The binder here is a nanobody, and its target is a DUF2007 domain-containing protein from Bacteroidota. The nanobody covers a helical face of the target running from Ile16 through Met19, Ala22 and Leu23 to the acidic pair Glu25 and Asp26. Beside that greasy strip lie Tyr9, on a strand, and Asn64, near the loop that ends the chain at Ser66, Gly67, Phe68 and Glu69. A binder therefore meets a hydrophobic center, an acidic edge and a polar tail.

Target sequence: MESDWQVVYSTDKEYIAEMIKALLEDNEMDAFIMNKKDSFYVTIGDIEIYVKRDDLLKAKLLINNSGFE

Starting nanobody sequence: EVQLVESGGGLVQPGGSLRLSCAASGFTIGNYIMSWVRQAPGKGLEWVSYILPRSDRANYADSVKGRFTISRDNSKNTLYLQMNSLRAEDTASYYCARVSLVLEIFDVWGQGTLVTVSS

Both chains are numbered sequentially from their first residue, so nanobody numbers follow no antibody scheme. All structures and binding outcomes here are computed from predicted interfaces; none has been measured. Each round tests its swaps on the baseline, meaning the best design so far. Only swaps predicted to improve it are carried forward; the rest are dropped.

## Round 1: Asn31Arg

Residue 31 sits in CDR1, close to the target's C-terminal tail. What happens when a neutral polar side chain becomes a long, positively charged one?

Result: Asn31Arg is predicted to be neutral, and the baseline stays as it was. Asn31 makes only slight contact with the target's Gly67 and Glu69. Arg31 packs against Glu69 and forms a backbone-to-backbone hydrogen bond with Gly67. Opposite charges probably make Glu69 a reasonable neighbor for arginine, yet the extra contacts bring no predicted gain.

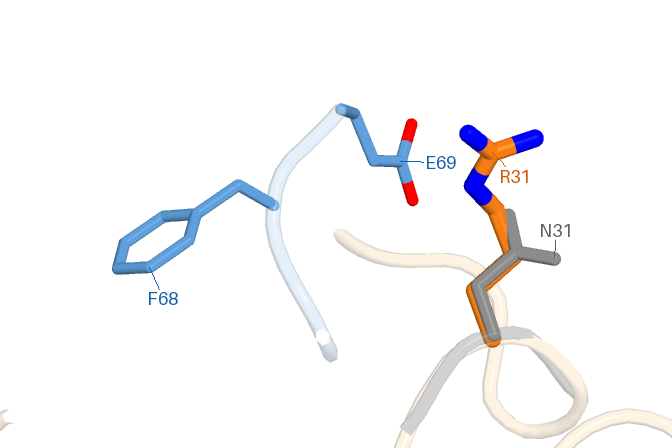
Close-up of Asn31Arg with target residues Phe68 and Glu69; the old side chain is gray, the new one orange and the target blue. In every panel, a dashed line is a polar contact in that particular model; the discussion ignores those that don't recur across predictions.

## Round 2: Leu52Tyr

Leu52 belongs to CDR2, over the target's helical face. Can a larger aromatic side chain with a hydroxyl take its place?

Result: Leu52Tyr is predicted to bind worse. In the baseline, Leu52 packs against Ala22, Leu23 and Asp26 of the target. The model does not place Tyr52 reliably, so its new contacts cannot be read. One likely reason is size: tyrosine is bulkier than the leucine that fits here.

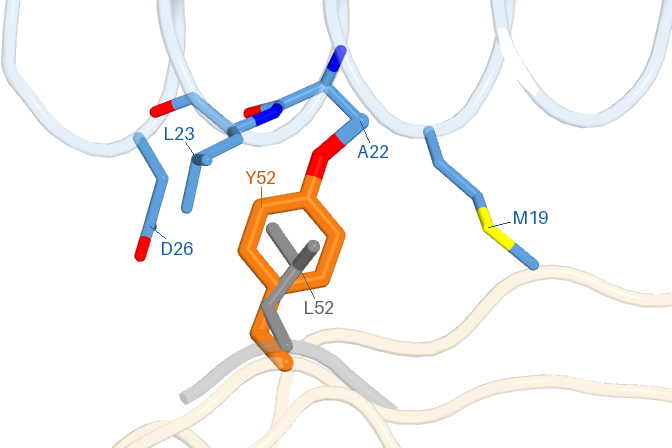
Close-up of Leu52Tyr with target residues Met19, Ala22, Leu23 and Asp26.

## Round 3: Tyr50Ile + Arg54Phe

Both positions are in CDR2. One swap trades an aromatic ring for an aliphatic chain, while the other trades a positive charge for an aromatic ring. How does the pair fare?

Result: The pair is expected to reduce affinity. Tyr50 packs on the target's Met19 and Ala22, whereas Arg54 has no lasting contact to lose. Neither new side chain is placed with confidence. Losing the aromatic surface at 50 may contribute, but the round cannot separate the two swaps.

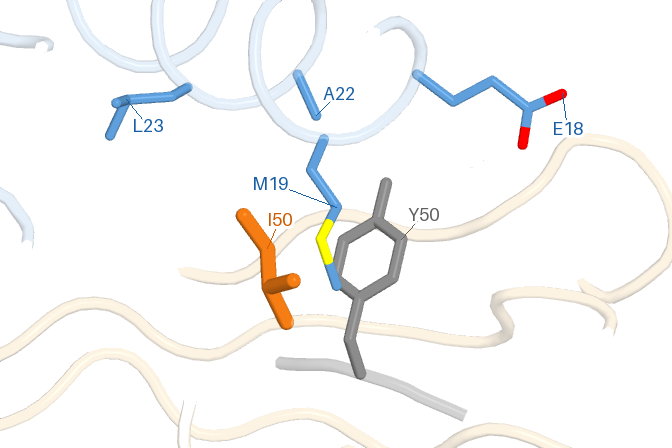
Close-up of Tyr50Ile with target residues Glu18, Met19, Ala22 and Leu23.

## Round 4: Tyr50Lys + Leu52Met

Here CDR2 receives a positive charge at 50 and a flexible, still hydrophobic side chain at 52. Is the combination an improvement?

Result: No; together these swaps are predicted to be deleterious. The baseline has Tyr50 against Met19 and Ala22, and Leu52 against Ala22, Leu23 and Asp26. The model is unsure where Lys50 and Met52 go. Lysine lacks the aromatic ring that covers the hydrophobic Met19, a plausible part of the cost, though the share owed to Leu52Met stays unknown.

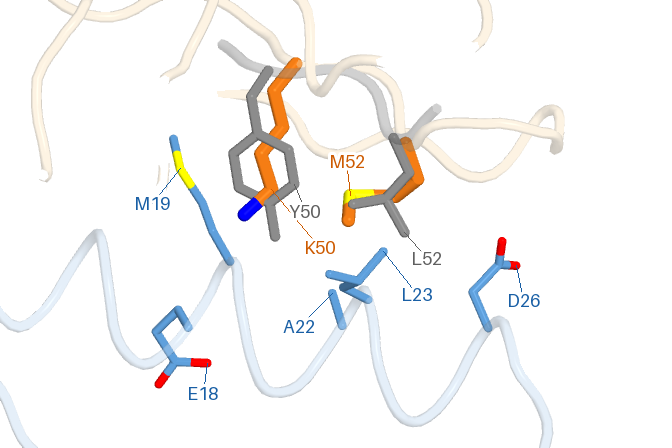
Close-up of Tyr50Lys and Leu52Met with target residues Glu18, Met19, Ala22, Leu23 and Asp26.

## Round 5: Tyr50Glu

This round changes position 50 alone, replacing the aromatic tyrosine with a negatively charged glutamate. What does the swap do?

Result: Tyr50Glu is predicted to be damaging. Tyr50's packing on the target's Met19 and Ala22 is what the baseline stands to lose, and no dependable position emerges for Glu50. A charged side chain is probably a poor substitute for an aromatic one against such hydrophobic neighbors.

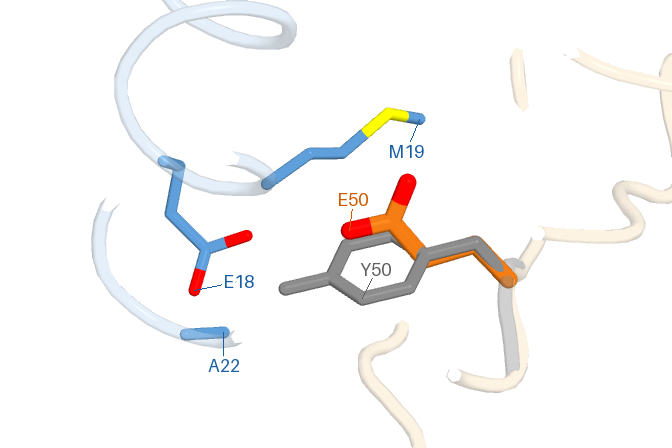
Close-up of Tyr50Glu, laid onto the earlier design's pose, with target residues Glu18, Met19 and Ala22.

## Round 6: Ile33Leu + Val102Ala

Ile33 is in CDR1 and Val102 in CDR3. The first swap keeps the side chain's size and greasiness, while the second trims it. Where does the pair land?

Result: It is predicted to be tolerated, with binding about level, so neither swap is kept. Leu33 packs on the target's Met19 just as Ile33 does. Val102 packs on Asn64, but the smaller Ala102 only grazes Tyr9, Ile63 and Asn64. The binder's Tyr32 also loses its hydrogen bond to the backbone of Gly67. These losses would suggest a penalty, so the contacts do not explain the level result.

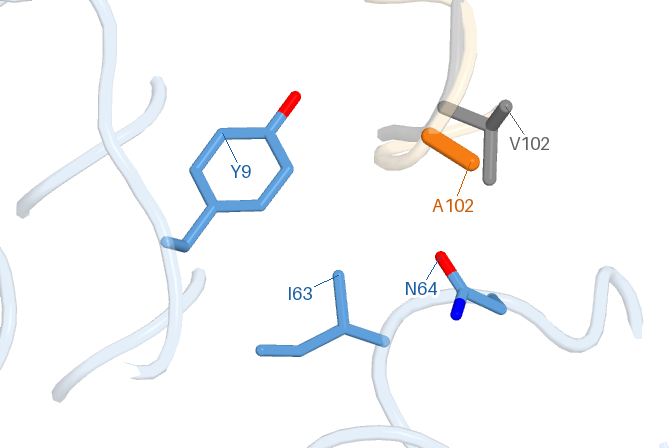
Close-up of Val102Ala with target residues Tyr9, Ile63 and Asn64.

## Round 7: Val102His

Position 102 is tested alone, this time with a polar, aromatic histidine in CDR3. Does it help?

Result: Yes, Val102His is predicted to be beneficial, and it joins the baseline. Val102 only packs on the target's Asn64; His102 keeps that packing and adds a hydrogen bond to Asn64's backbone. Elsewhere, Asn31 gains a backbone-to-backbone hydrogen bond and packing with Phe68, and Pro53 also reaches Phe68. In exchange, Thr28 loses its backbone hydrogen bond to Glu69, and Tyr32 its contacts with Gly67. Histidine's polarity probably suits the polar Asn64 better than valine does.

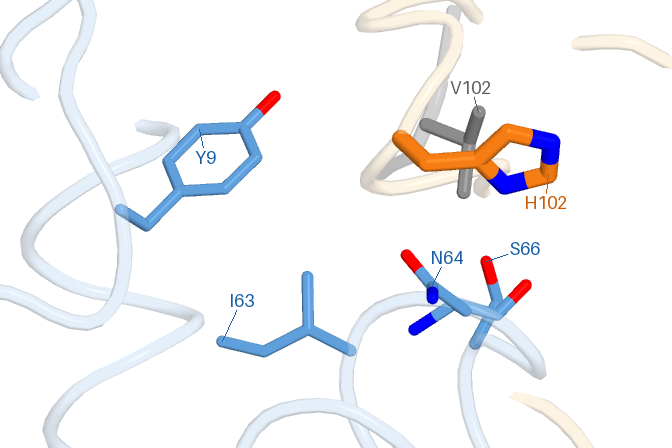
Close-up of Val102His with target residues Tyr9, Ile63, Asn64 and Ser66.

## Round 8: Asn31Arg

The CDR1 swap from the first round returns, now on a baseline carrying His102. Is its outcome the same?

Result: This time Asn31Arg is predicted to bind worse. Asn31 now packs on the target's Phe68 and shares a backbone-to-backbone hydrogen bond with it. Arg31 merely skims Gly67, Phe68 and Glu69. Ile33 gains packing on Met19, but Arg54 loses Phe68, Leu101 its backbone hydrogen bond to Ser66, and His102 its bond to Asn64's backbone. The swap seems to cost more now that Asn31 has more to lose.

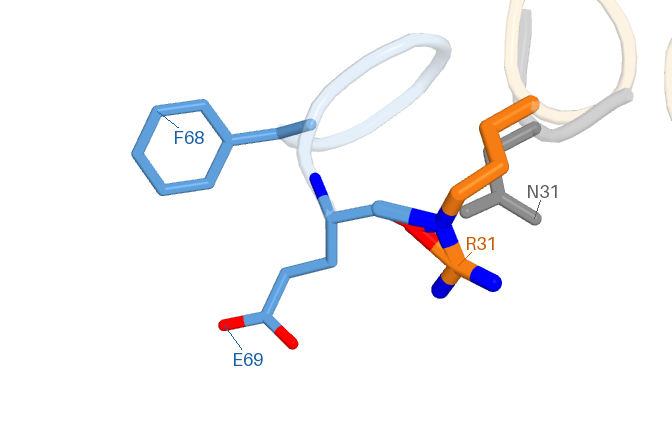
Close-up of Asn31Arg with target residues Phe68 and Glu69.

## Round 9: Asn31Arg + Tyr32Arg

Two neighboring CDR1 residues become arginine, placing two positive charges near the target's tail. What is the combined effect?

Result: The double swap is predicted to be neutral. Asn31 gives up Phe68, while Arg31 packs on Glu69. Tyr32 had both packed on and hydrogen-bonded to Glu69, but Arg32 makes only a faint contact with Ser66. Ile33, Trp47 and Leu101 gain packing on Met19, Tyr15 and Ile16 respectively, as Glu104 loses Ile16. These gains may offset the losses, though the model does not show which matter.

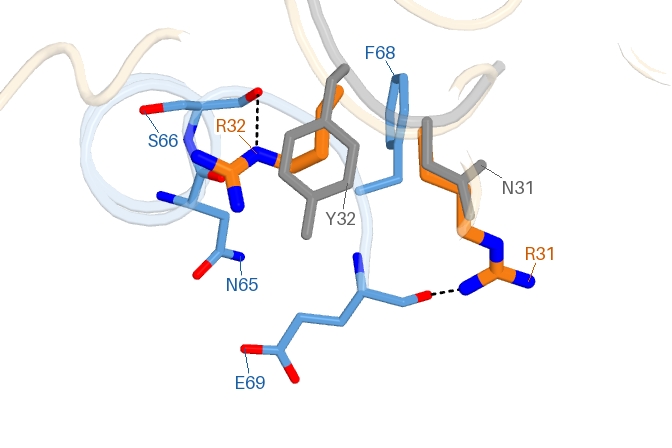
Close-up of Asn31Arg and Tyr32Arg with target residues Asn65, Ser66, Phe68 and Glu69.

## Round 10: Asn59His

Asn59 lies in CDR2, near the target's helical face. Can histidine replace it?

Result: The swap is predicted to be tolerated, neither helping nor hurting. Asn59 hydrogen-bonds to the target's Glu18, whereas His59 makes just a glancing contact with Ala22. Arg57 also loses its packing on Ala22 and its salt bridge with Glu25. On contacts alone a penalty might be expected, so the even outcome remains unexplained.

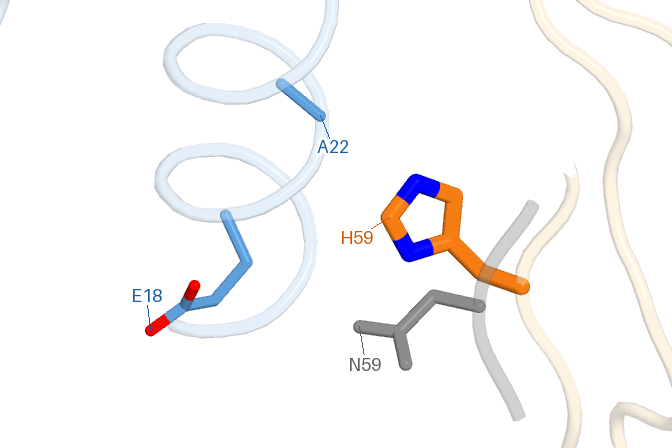
Close-up of Asn59His with target residues Glu18 and Ala22.

## Round 11: Tyr50Gln

Glutamine at position 50 is polar and uncharged, and it has no ring. How does it compare with tyrosine?

Result: Tyr50Gln is predicted to be strongly deleterious. Tyr50 packs on the target's Glu18 and Met19 and hydrogen-bonds to Glu18, while Gln50 has no reliable modelled position. Glutamine can still form hydrogen bonds, so the missing aromatic surface is the likelier problem.

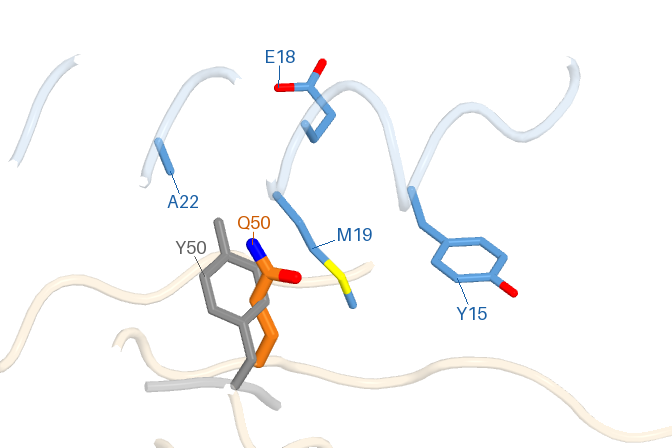
Close-up of Tyr50Gln with target residues Tyr15, Glu18, Met19 and Ala22.

## Round 12: Ser55Thr + Val99Leu

Each swap adds a little bulk, one in CDR2 and the other in CDR3. Does the interface accept both?

Result: Together they are expected to reduce affinity. Ser55 hydrogen-bonds to the target's Asp26, and Val99 packs on Met19. Neither Thr55 nor Leu99 is positioned confidently. Extra size may be unwelcome at one site or both, but the round cannot say which.

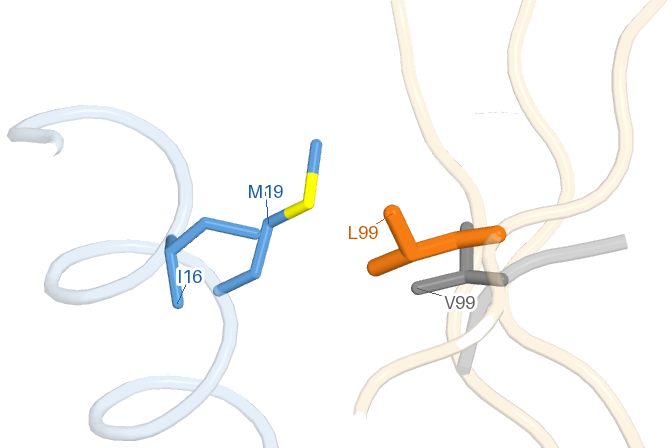
Close-up of Val99Leu with target residues Ile16 and Met19.

## Round 13: Arg57Lys

In CDR2, one positively charged side chain replaces another near the target's acidic edge. Does the exchange matter?

Result: Arg57Lys is predicted to be neutral. Arg57 packs on Ala22 and Asp26 and makes a salt bridge with Glu25. Lys57 keeps the Asp26 packing and bridges to Asp26 instead. The retained positive charge plausibly explains why little changes.

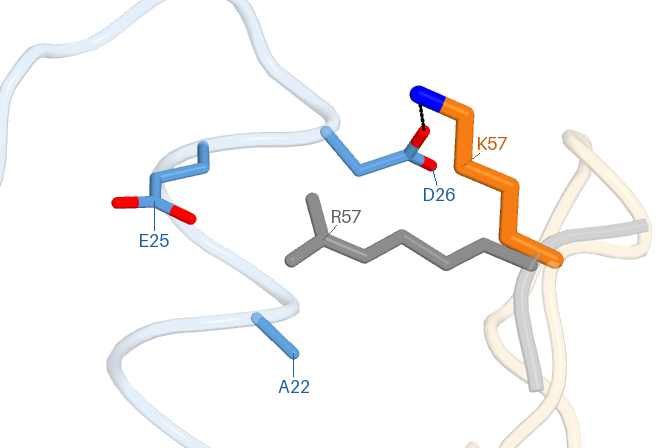
Close-up of Arg57Lys with target residues Ala22, Glu25 and Asp26.

## Round 14: Phe27Tyr

This CDR1 swap keeps the aromatic ring and adds a hydroxyl. Does the added polarity register?

Result: Hardly; the swap is predicted to make no real difference. Phe27 has only marginal contact with the target's Glu69, and Tyr27 has no steady contact at all. A residue this peripheral probably has little to lose.

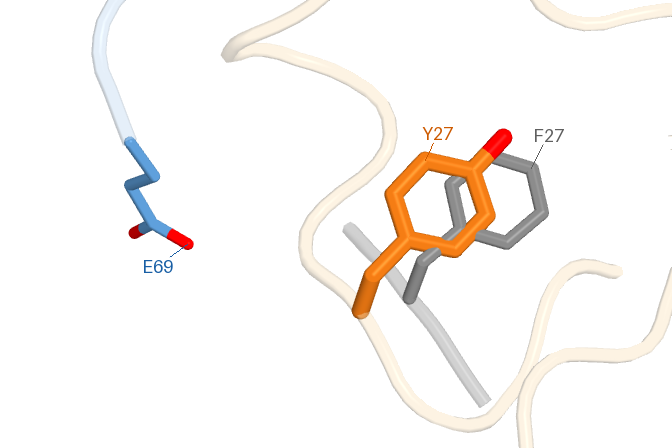
Close-up of Phe27Tyr with target residue Glu69.

## Round 15: Asn31Tyr + Leu52Trp

Large aromatic side chains enter CDR1 and CDR2 at once. Can the interface hold them?

Result: The pair is predicted to be severely damaging. Asn31 contributes its packing and backbone-to-backbone hydrogen bond with the target's Phe68; Leu52 contributes packing on Ala22, Leu23 and Asp26. The model settles neither newcomer. Excess bulk is a reasonable suspicion, but the blame cannot be divided.

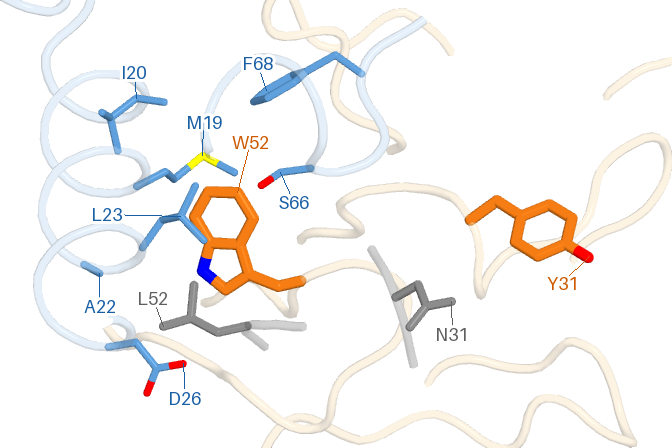
Close-up of Asn31Tyr and Leu52Trp with target residues Met19, Ile20, Ala22, Leu23, Asp26, Ser66 and Phe68.

## Round 16: Val99His + Ser100Asn

Two adjacent CDR3 residues change, both toward larger polar side chains. What follows?

Result: The pair is predicted to be advantageous, and both swaps join the baseline beside His102. His99 packs on the target's Met19, as Val99 does, and Asn100 lightly touches Asn64 as well as Ser66. Ile33 gains packing on Met19 and Ser66 plus a backbone-to-backbone hydrogen bond with Ser66. Against this, Leu52 loses Asp26, His102 its bond to Asn64's backbone, and Glu104 its bond to Tyr9. The firmer CDR1 contacts may account for the gain, but neither swap can be credited alone.

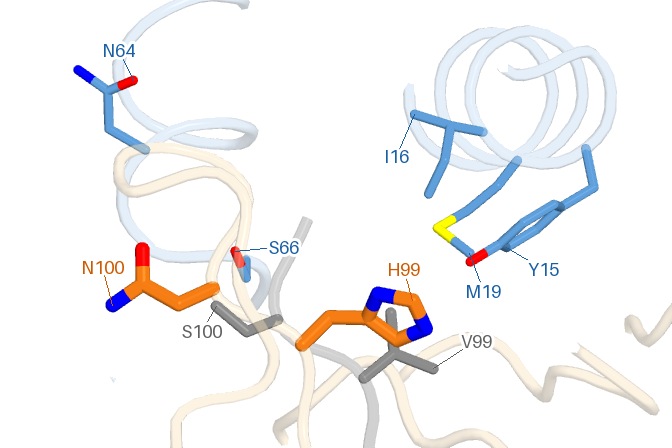
Close-up of Val99His and Ser100Asn with target residues Tyr15, Ile16, Met19, Asn64 and Ser66.

## Round 17: Asn31Arg

The same CDR1 swap now meets the updated CDR3. Does arginine suit this baseline?

Result: Asn31Arg is predicted to bind worse. Asn31 packs on the target's Phe68 and Glu69 and hydrogen-bonds to both, whereas Arg31 just brushes Gly67 and Glu69. Ile33 loses its contacts with Ser66, and Leu52 its packing on Leu23. Arginine's charge apparently does not make up for these losses, even with Glu69 nearby.

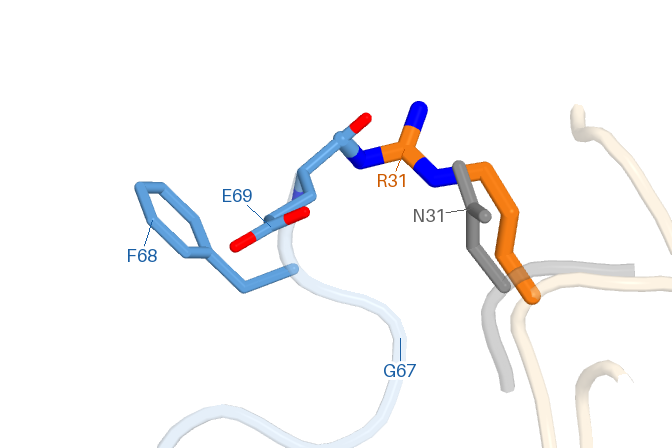
Close-up of Asn31Arg with target residues Gly67, Phe68 and Glu69.

## Round 18: Glu104Leu + Phe106Tyr

Late in CDR3, a negative charge gives way to a hydrophobic side chain, and a phenylalanine gains a hydroxyl. How does the baseline respond?

Result: The swaps together are predicted to be far worse for binding. Locally the contacts improve: Leu104 packs on the target's Tyr9 and Tyr106 hydrogen-bonds to Tyr15, where the old side chains made only weak contact. But Asn31 loses Phe68, and Ile33 loses its backbone hydrogen bond with Ser66. Those CDR1 losses fit the direction of the result, though they may not explain its size.

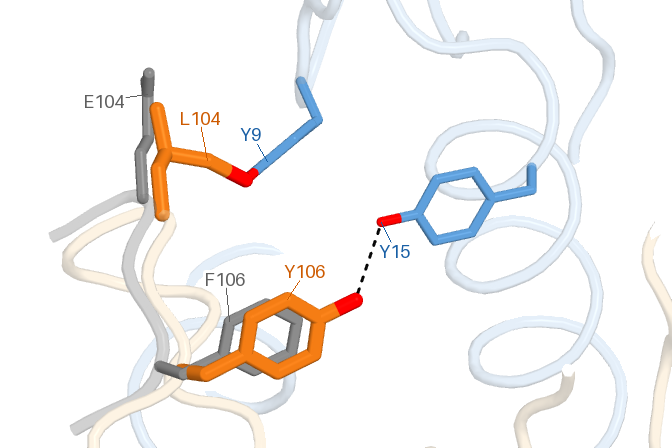
Close-up of Glu104Leu and Phe106Tyr with target residues Tyr9 and Tyr15.

## Round 19: Ile33Leu

Leucine returns to position 33 in CDR1, this time alone. Does this small change in shape matter?

Result: Ile33Leu is predicted to enhance affinity and joins the baseline. Leu33 keeps every contact of Ile33: packing on the target's Met19 and Ser66, and the backbone-to-backbone hydrogen bond with Ser66. Leu52 regains Asp26, while Tyr32 loses Glu69 and His102 its hydrogen bond to Asn64. The contacts give no clear reason for the gain; a subtly better fit is possible.

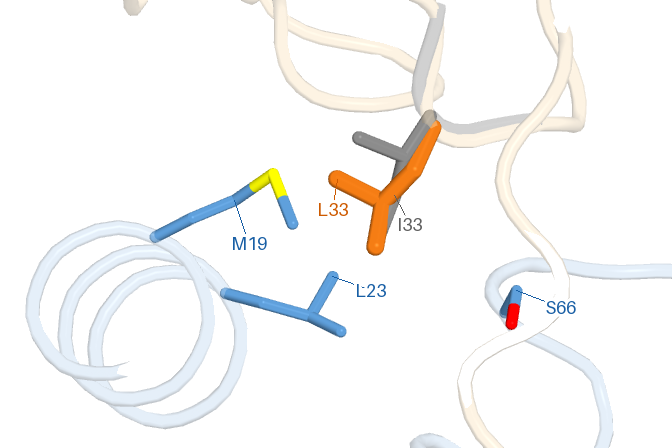
Close-up of Ile33Leu with target residues Met19, Leu23 and Ser66.

## The best design

The final baseline is the best design overall, combining Ile33Leu, Val99His, Ser100Asn and Val102His. It is predicted to bind far better than the start, with moderate confidence in its modelled interface.

Final nanobody sequence: EVQLVESGGGLVQPGGSLRLSCAASGFTIGNYLMSWVRQAPGKGLEWVSYILPRSDRANYADSVKGRFTISRDNSKNTLYLQMNSLRAEDTASYYCARHNLHLEIFDVWGQGTLVTVSS

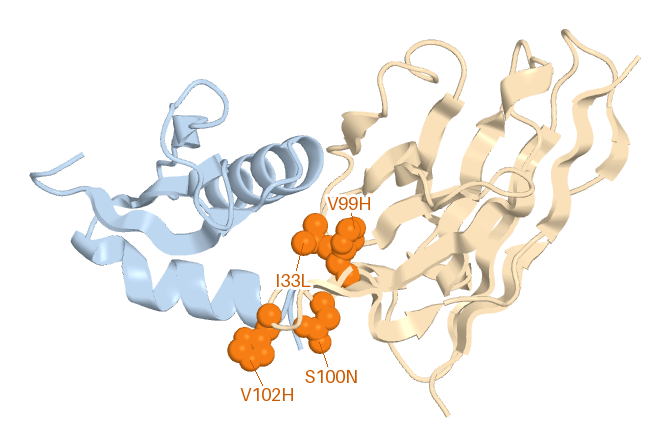
The whole final complex, with the target pale blue, the binder pale orange and the side chains that differ from the start shown as orange spheres.

## What this target wants from a binder

The predictions favor a hydrophobic center with polar and charged edges. Over Met19, they favor Tyr50: isoleucine, lysine, glutamate and glutamine all fare worse, although the first two came with other swaps. Leu52 suits Ala22 and Leu23; tyrosine alone is worse, and tryptophan and methionine appear only in losing pairs. Leucine is favored at 33, and histidine at 99, though the latter was tested only alongside Asn100.

Toward the tail, His102 is favored beside Asn64. Asn31 is the safer choice once it contacts Phe68, since arginine alone then looks harmful, though it is neutral on the start and when paired with Arg32. At the acidic edge, position 57 needs a positive charge more than a particular side chain, as far as the single lysine swap shows. Ser55, which hydrogen-bonds to Asp26, is worth keeping, but the evidence against threonine comes from a pair.

The changes to avoid are losing the ring at 50, adding bulk at 52, and swapping Glu104 and Phe106 together for leucine and tyrosine. Positions 27 and 59 appear more forgiving, at least for the one swap tried at each.